# Design review: an antibody Fv against the antitoxin HipB

The target was HipB from Alteromonadales, the antitoxin of a bacterial toxin-antitoxin pair. The site comprised a helix face, the loop following it and parts of neighbouring helices.

Target sequence, possibly a single domain: MQPALKIIGLNIKLARTKSGFSQAELADKLSVEQSYISRVESGSVAASCERIYEIIHLLGCKASDIFPESKEVETQFNRTEQ

Starting Fv: VH: QVQLVQSGAEVKKPGASVKVSCKASGYTFTDYAIHWVRQAPGQGLEWMGYIIPEDGATKYHQNFKDRVTMTRDTSISTAYMELSRLRSDDTAVYYCARPLGMGSQNYPFAYWGQGTTVTVSS VL: DIVMSQSPSSLSASVGDRVTITCKSSQSLLETEVNFNWLAWYQQKPGKSPKLLIYWASDRASGVPDRFSGSGSGTDFTLTISSLQPEDFATYYCQQAYLGATFGQGTKLEIK

Modelled complex:
Amino acid sequence: MQPALKIIGLNIKLARTKSGFSQAELADKLSVEQSYISRVESGSVAASCERIYEIIHLLGCKASDIFPESKEVETQFNRTEQ
Amino acid sequence: QVQLVQSGAEVKKPGASVKVSCKASGYTFTDYAIHWVRQAPGQGLEWMGYIIPEDGATKYHQNFKDRVTMTRDTSISTAYMELSRLRSDDTAVYYCARPLGMGSQNYPFAYWGQGTTVTVSS
Amino acid sequence: DIVMSQSPSSLSASVGDRVTITCKSSQSLLETEVNFNWLAWYQQKPGKSPKLLIYWASDRASGVPDRFSGSGSGTDFTLTISSLQPEDFATYYCQQAYLGATFGQGTKLEIK
């Protein structure tokens, strides 16, 4: 499991939910399937940076609402962690 | 600078219809839903439904869905609420309101119209 | 509909007092996966439209003074005015924003 994708996915879900968009409504605006939005939010699929900025624009939130600080995800890249 | 300006007071007889307008300014009209909320004299607030100006989609509270019609004219940034088969207990102040966020499921209302008093009496 | 119950129905307080108004919902308003609550608070003065004070249980709306704060989670929520001012004389409503909108019956605040 990739912690960075989980955090980004949860942050997208939070921003979408607070903005009042259903997954279906956001998917329609992006011309993607609702299942793609579900997988991005669960951290199962990595959205491109361009796609994430499109989402930020549609939701009217800030990039800092979506992308965690490097410190928040640094343990993902710790080679000693098992 | 967001403003919602509503049409003036109405006096109606039972069985009639009323159509209240809400003109939006200071933001992109098609980006946000317009909700309608009413308040009977000395009573609390009662949500009636919303319209999505971009495509005209609506959602009505079950108590009103047989009698309410919400429409909009995007060319003049104006939403409308029409309530038919009026009863005396429809006497209330009717407000339009714009939510805080742009999605159809956003219900905190950041901006409100000044209200339109509708009096239904025989 | 989700039932919203406020307490008290009315109260009188003096300028400078700390005032607490509670709101209970018949269902949890907590969005558990992303940990925020679907609750808002409004102020309404006689003859005026409601004004949004607090959303998501604890976030102050733009232009709302620091003396207004919201707290609580799940089914139990509180609006606090830390130092009452003369302009705070109004009726206060909570609102669930989870399934449509349902408002509490209101709490009328009178300043002595």

Residues are numbered sequentially along each chain, not by an antibody scheme. Binder residues are marked VH or VL, and unmarked residues belong to HipB. All interfaces were generated by a model, and the effects on binding were predicted from them rather than measured.

In the starting model, CDR-H3 ran along the HipB loop at Ser19, Gly20 and Phe21, while VH Glu54 in CDR-H2 formed a salt bridge with Lys29. CDR-L1 and CDR-L2 covered the helix bearing Lys13, Leu14, Thr17 and Lys18. Each candidate was made from the working design, the best so far, and compared with it.

## CDR-H3 and CDR-L1 across the loop and helix

The first candidate combined VH G103V, VH S104R and VL V34Y, and its predicted binding was far weaker. VH Gly103 had made a backbone hydrogen bond with Ser19, VH Ser104 had hydrogen-bonded to Gly20 and Glu25, and VL Val34 had rested against Lys13 and Leu14. The candidate could not be placed reliably on HipB. Larger side chains may have crowded the closely paired backbones, but no single replacement could be blamed.

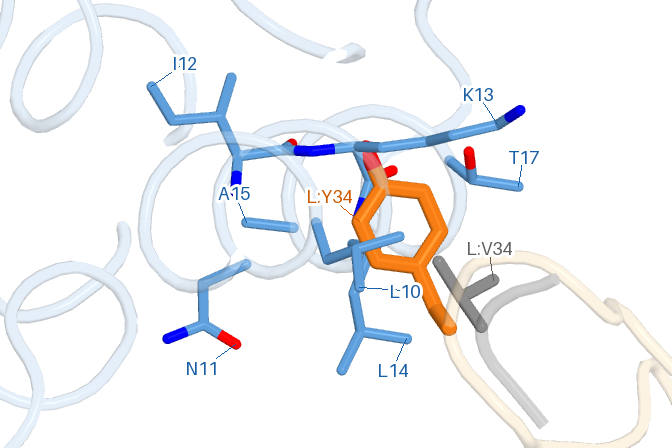
VL V34Y is overlaid on the earlier pose near HipB Lys13, Leu14 and Thr17, with the old side chain gray, the new one orange and target residues blue. These views use one predicted model apiece and draw its polar contacts as dashes; the text goes by what most predictions agree on, which may be fewer bonds.

With VH G103T, VH N106Q and VL E33D, predicted affinity decreased sharply. VH Asn106 had hydrogen-bonded to the Lys18 backbone and leaned on Ser19, and VL Glu33 had formed a salt bridge with Lys13. Their replacements kept the chemistry but altered the reach, while threonine added a branched side chain where glycine had met Ser19. No dependable pose emerged to distinguish these effects.

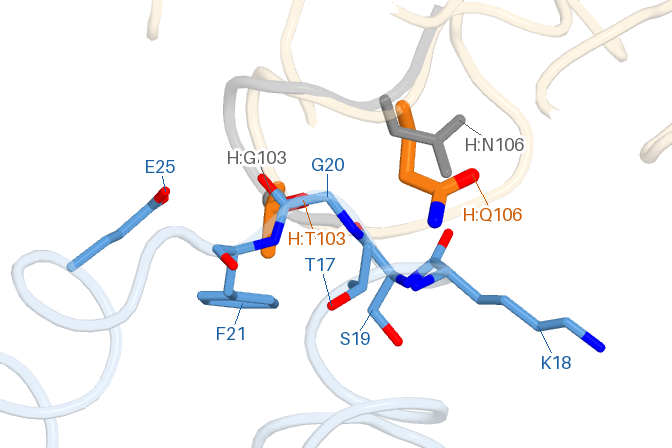
VH G103T and VH N106Q are superimposed on the earlier pose beside HipB Lys18, Ser19 and Gly20.

VL F36N alone was expected to give a weaker binder. The ring of VL Phe36 had spanned Leu14, Thr17 and Lys18, and with asparagine the model was unsure where the Fv sat. A small polar amide probably could not cover the nonpolar surface offered by leucine, the threonine methyl group and the lysine's carbon chain.

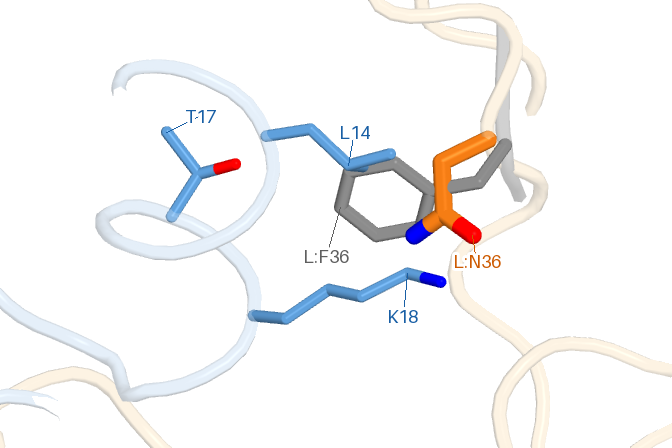
VL F36N is shown with HipB Leu14, Thr17 and Lys18.

A candidate carrying VH G103E, VH N106L and VL E33Y had much weaker predicted binding. Leucine lacked the amide that had bonded to the Lys18 backbone, tyrosine lacked the charge that had paired with Lys13, and glutamate brought bulk and charge beside Ser19. Any of these might have mattered, and the binding geometry was too uncertain to say which.

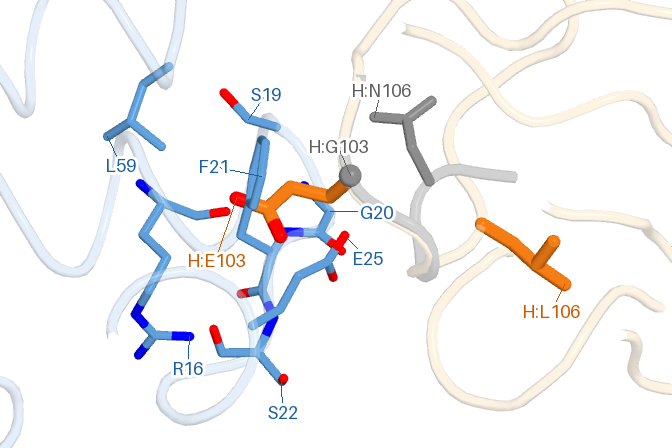
VH G103E and VH N106L are laid over the earlier pose near HipB Ser19, Gly20, Phe21 and Glu25.

## CDR-H3 beside Lys18 to Ser22

VH N106S produced a large increase in predicted affinity and was carried forward as the working design. The shorter serine gave up the hydrogen bond to the Lys18 backbone and only grazed Ser19 and Gly20, so the contacts did not explain the gain. A smaller residue may have let this version of CDR-H3 settle more easily against HipB.

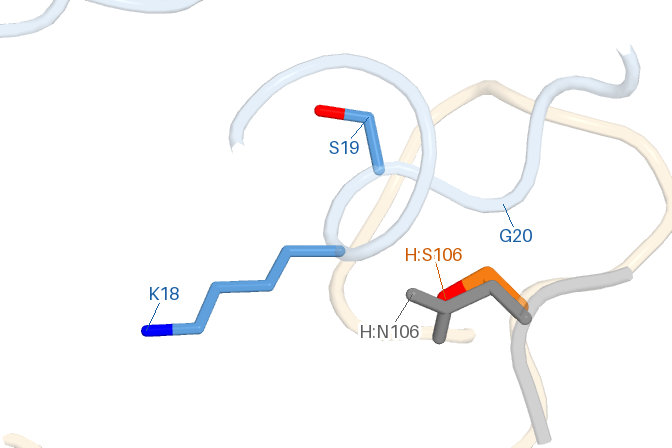
VH N106S is shown beside HipB Lys18, Ser19 and Gly20.

Next door, VH Q105L weakened predicted binding and was not kept. Leucine preserved the glutamine's backbone hydrogen bond and packing with Gly20, and added contact with Ser22. No lost contact accounted for the result, though this small, polar stretch of HipB may have offered a hydrophobic side chain little shelter from water.

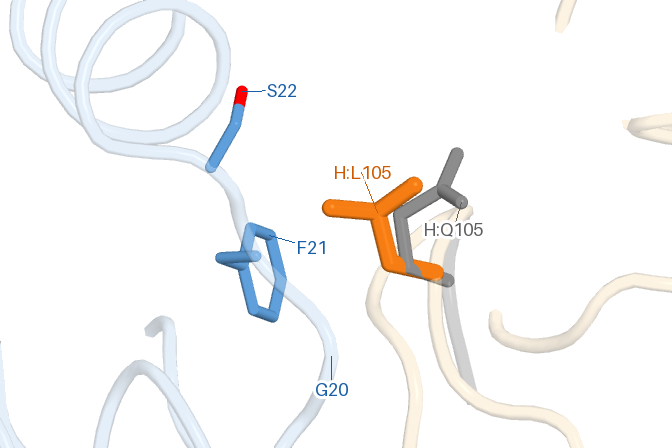
VH Q105L appears alongside HipB Gly20, Phe21 and Ser22.

## The lysine-bearing helices

Predicted affinity decreased when VH E54K, VH G101H and VL F36I were combined. VH Lys54 put a positive charge near Lys29 in place of the salt bridge, and VL Ile36 reached Leu14 and Thr17 but not Lys18. VH His101 hydrogen-bonded to the Lys18 backbone and pressed against Ser19, which glycine had only brushed. Elsewhere, VH Met102 lost the backbone hydrogen bond it made with Ser19 in the working design, and VL Glu31 lost contact with Thr17. Charge repulsion and reduced helix coverage were plausible causes, but neither was isolated.

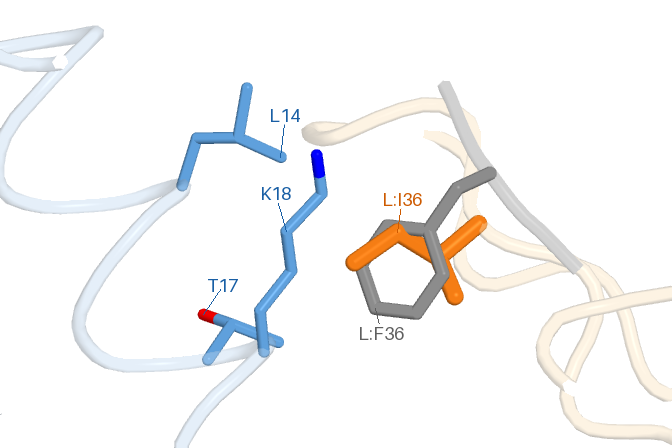
VL F36I is shown against HipB Leu14, Thr17 and Lys18.

Tried on its own, VL V34Y was expected to make a weaker binder. Tyrosine still lay against Lys13 and Leu14, but VL Glu31 no longer packed against Thr17, nor VL Glu33 against Lys13. VH Met102 gained contact with Leu58 while losing its backbone bond to Ser19. The large ring seemed to fit only by disturbing other parts of the interface.

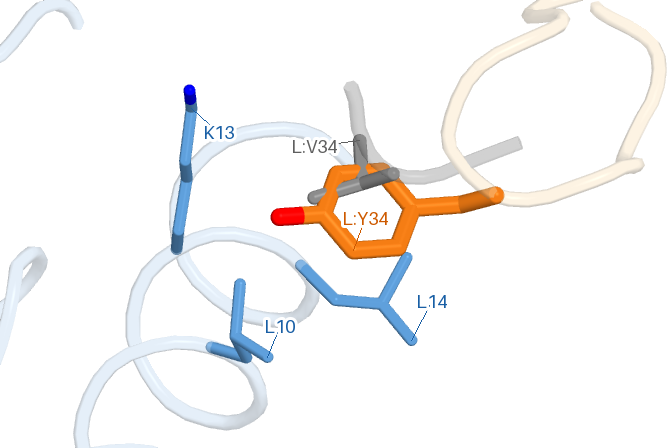
VL V34Y is shown near HipB Leu10, Lys13 and Leu14.

## CDR-H3 at Ser19 and Phe21

The replacement VH M102V lowered predicted affinity. Valine retained both the backbone hydrogen bond with Ser19 and the contact with Phe21, leaving no obvious explanation. Its short, branched side chain may have fitted less well than the long, flexible methionine.

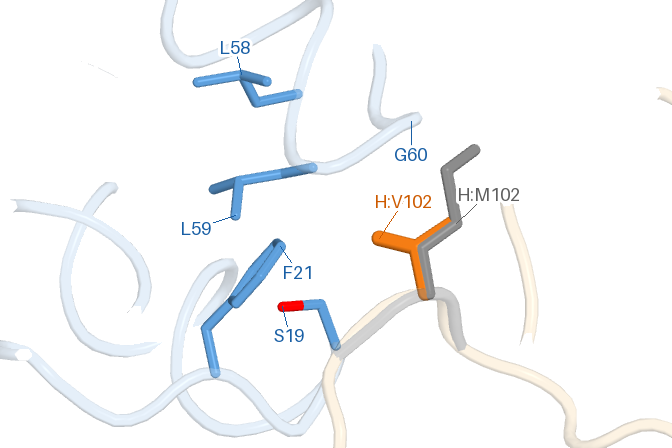
VH M102V is drawn with HipB Ser19, Phe21 and Leu58 to Gly60.

Predicted binding was also weaker with VH M102Y. Tyrosine kept the same contacts and extended to Leu59 and Gly60, so touching more of HipB was not enough. Together with the valine result, this suggested that the position suited a flexible, unbranched chain better than a branched one or a rigid ring.

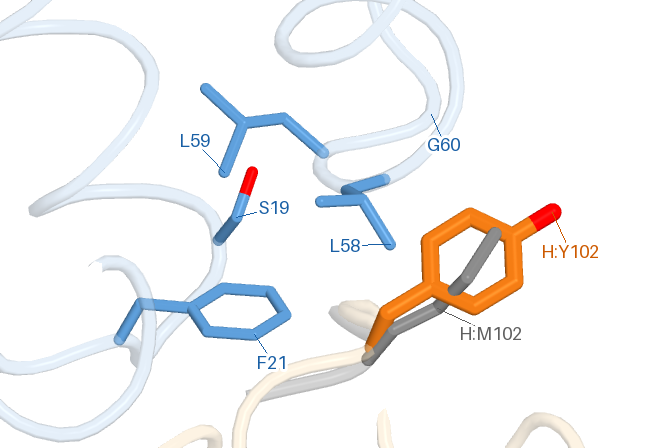
VH M102Y is drawn among HipB Ser19, Phe21, Leu59 and Gly60.

VH G103Q by itself caused a large decrease in predicted affinity. Glycine had bonded backbone to backbone with Ser19, and with glutamine no trustworthy complex was obtained. Glycine permits close approach and backbone angles that other residues adopt poorly, and either property might have been needed here. This also offered a common explanation for the earlier candidates with valine, threonine or glutamate at this position.

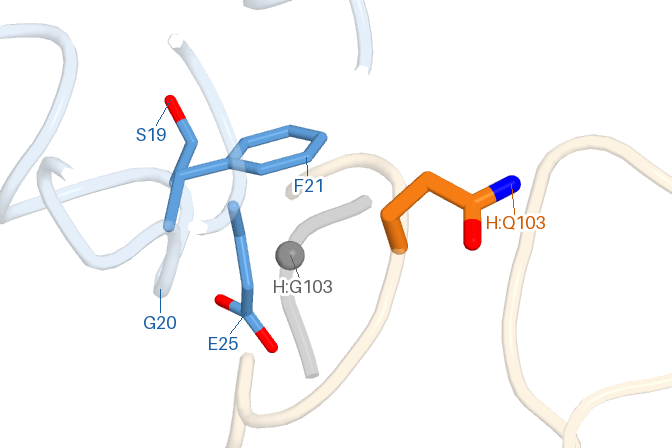
VH G103Q is shown near HipB Ser19, Gly20, Phe21 and Glu25.

The candidate with VH M102K, VH S106N and VH P108I was expected to be a stronger binder, and it became the working design. VH Lys102, long and unbranched like methionine, kept the Ser19 backbone bond and the Phe21 contact. VH Asn106 restored the starting residue and its hydrogen bond to the Lys18 backbone. Neither proline nor isoleucine at VH position 108 touched HipB consistently, yet VL Val34 gained contact with Thr17 and VL Trp38 with Lys18. Removing proline might have altered how CDR-H3 and the adjacent VL loops sat, but the gain could not be assigned to any one replacement.

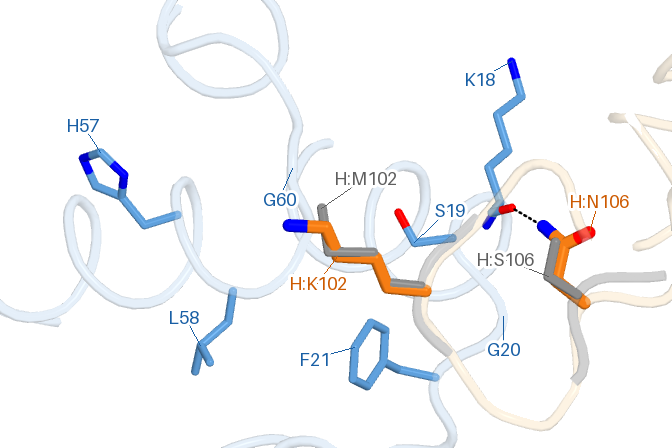
VH M102K and VH S106N are shown with HipB Lys18, Ser19, Phe21 and Leu58.

## Around Lys18 and Gly20

Combining VH G103K, VL V34I and VL W56R made predicted binding far weaker. VL Val34 had contacted Lys13, Leu14 and Thr17, and VL Trp56 in CDR-L2 had lain against Lys18, where arginine would face a like charge. The model found no convincing placement. Losing the glycine beside Ser19 could have been sufficient, so the VL replacements could not be judged separately.

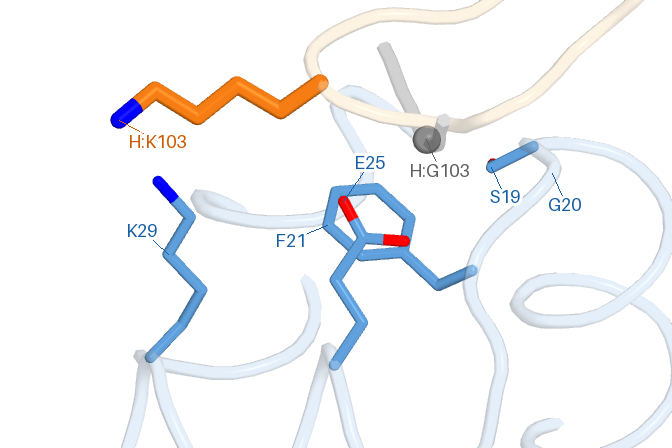
VH G103K is overlaid on the earlier pose near HipB Ser19, Phe21, Glu25 and Lys29.

With VL F36D, predicted affinity decreased. Aspartate formed a salt bridge with Lys18 but surrendered the ring's packing across Leu14, Thr17 and Lys18. VL Glu33 switched its salt bridge from Lys13 to Arg16, VL Val34 lost Lys13, and VH Lys102 picked up Gly60. The new charge pair apparently did not compensate for the lost nonpolar coverage, in keeping with the asparagine result.

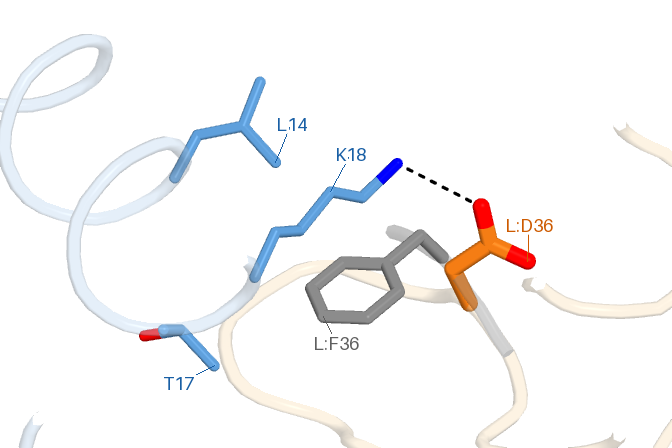
VL F36D is shown beside HipB Leu14, Thr17 and Lys18.

VH Q105R left predicted affinity essentially unchanged, and the working design kept glutamine. Arginine maintained the backbone bond and packing with Gly20 and reached Ser22, just as leucine had. Their different outcomes, though obtained in different backgrounds, suggested that polarity mattered more here than the added contact.

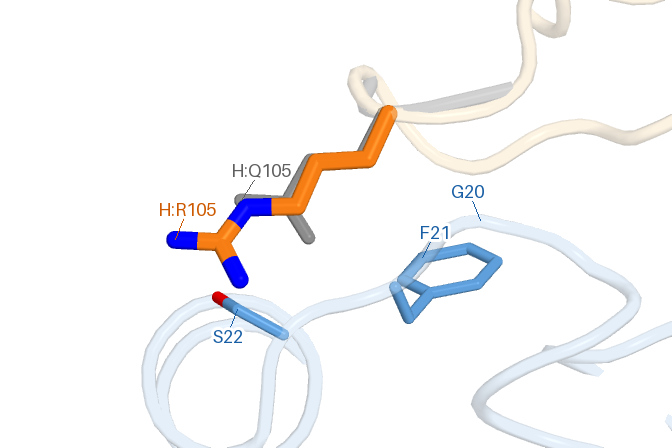
VH Q105R appears with HipB Gly20, Phe21 and Ser22.

## The interface as a whole

The best design overall was: VH: QVQLVQSGAEVKKPGASVKVSCKASGYTFTDYAIHWVRQAPGQGLEWMGYIIPEDGATKYHQNFKDRVTMTRDTSISTAYMELSRLRSDDTAVYYCARPLGKGSQNYIFAYWGQGTTVTVSS VL: DIVMSQSPSSLSASVGDRVTITCKSSQSLLETEVNFNWLAWYQQKPGKSPKLLIYWASDRASGVPDRFSGSGSGTDFTLTISSLQPEDFATYYCQQAYLGATFGQGTKLEIK

It differed from the start only by VH M102K and VH P108I, and its predicted binding was far stronger, with a confidently modelled interface. That gain belonged to the pair, as neither was tried alone. VH N106S had been reversed along the way and was never tested alongside them.

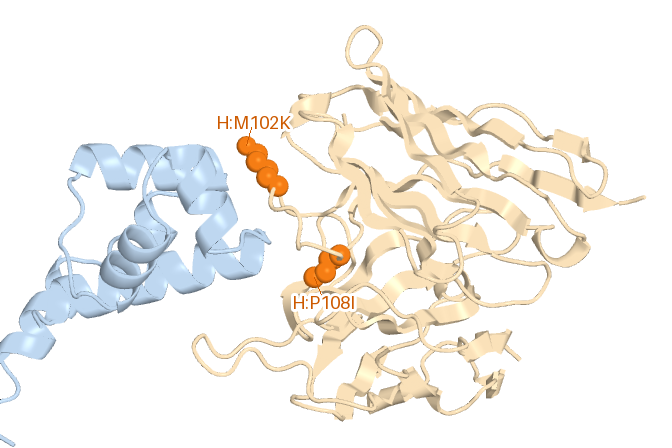
The final complex shows HipB in pale blue and the Fv in pale orange, with the side chains changed by VH M102K and VH P108I as orange spheres.

Along the HipB loop, the predictions favored backbone pairing of VH residues 102 to 105 with Ser19 and Gly20. They preferred glycine at VH 103, a long flexible chain at VH 102 against Phe21, and a polar residue such as glutamine or arginine at VH 105. Serine and asparagine at VH 106 each featured in an improved design. VH Ser104 at Glu25, VH Glu54 at Lys29 and VL Glu33 at Lys13 supplied complementary polar contacts, although they were only ever replaced in combinations.

On the helix, the predictions favored compact VL Val34 and aromatic VL Phe36, with VL Trp38 and VL Trp56 completing the cover over Thr17 and Lys18. They argued against adding a side chain at VH 103, and against valine or tyrosine at VH 102, leucine at VH 105, a bulky ring at VL 34 or a small polar residue at VL 36, even one that gained a salt bridge.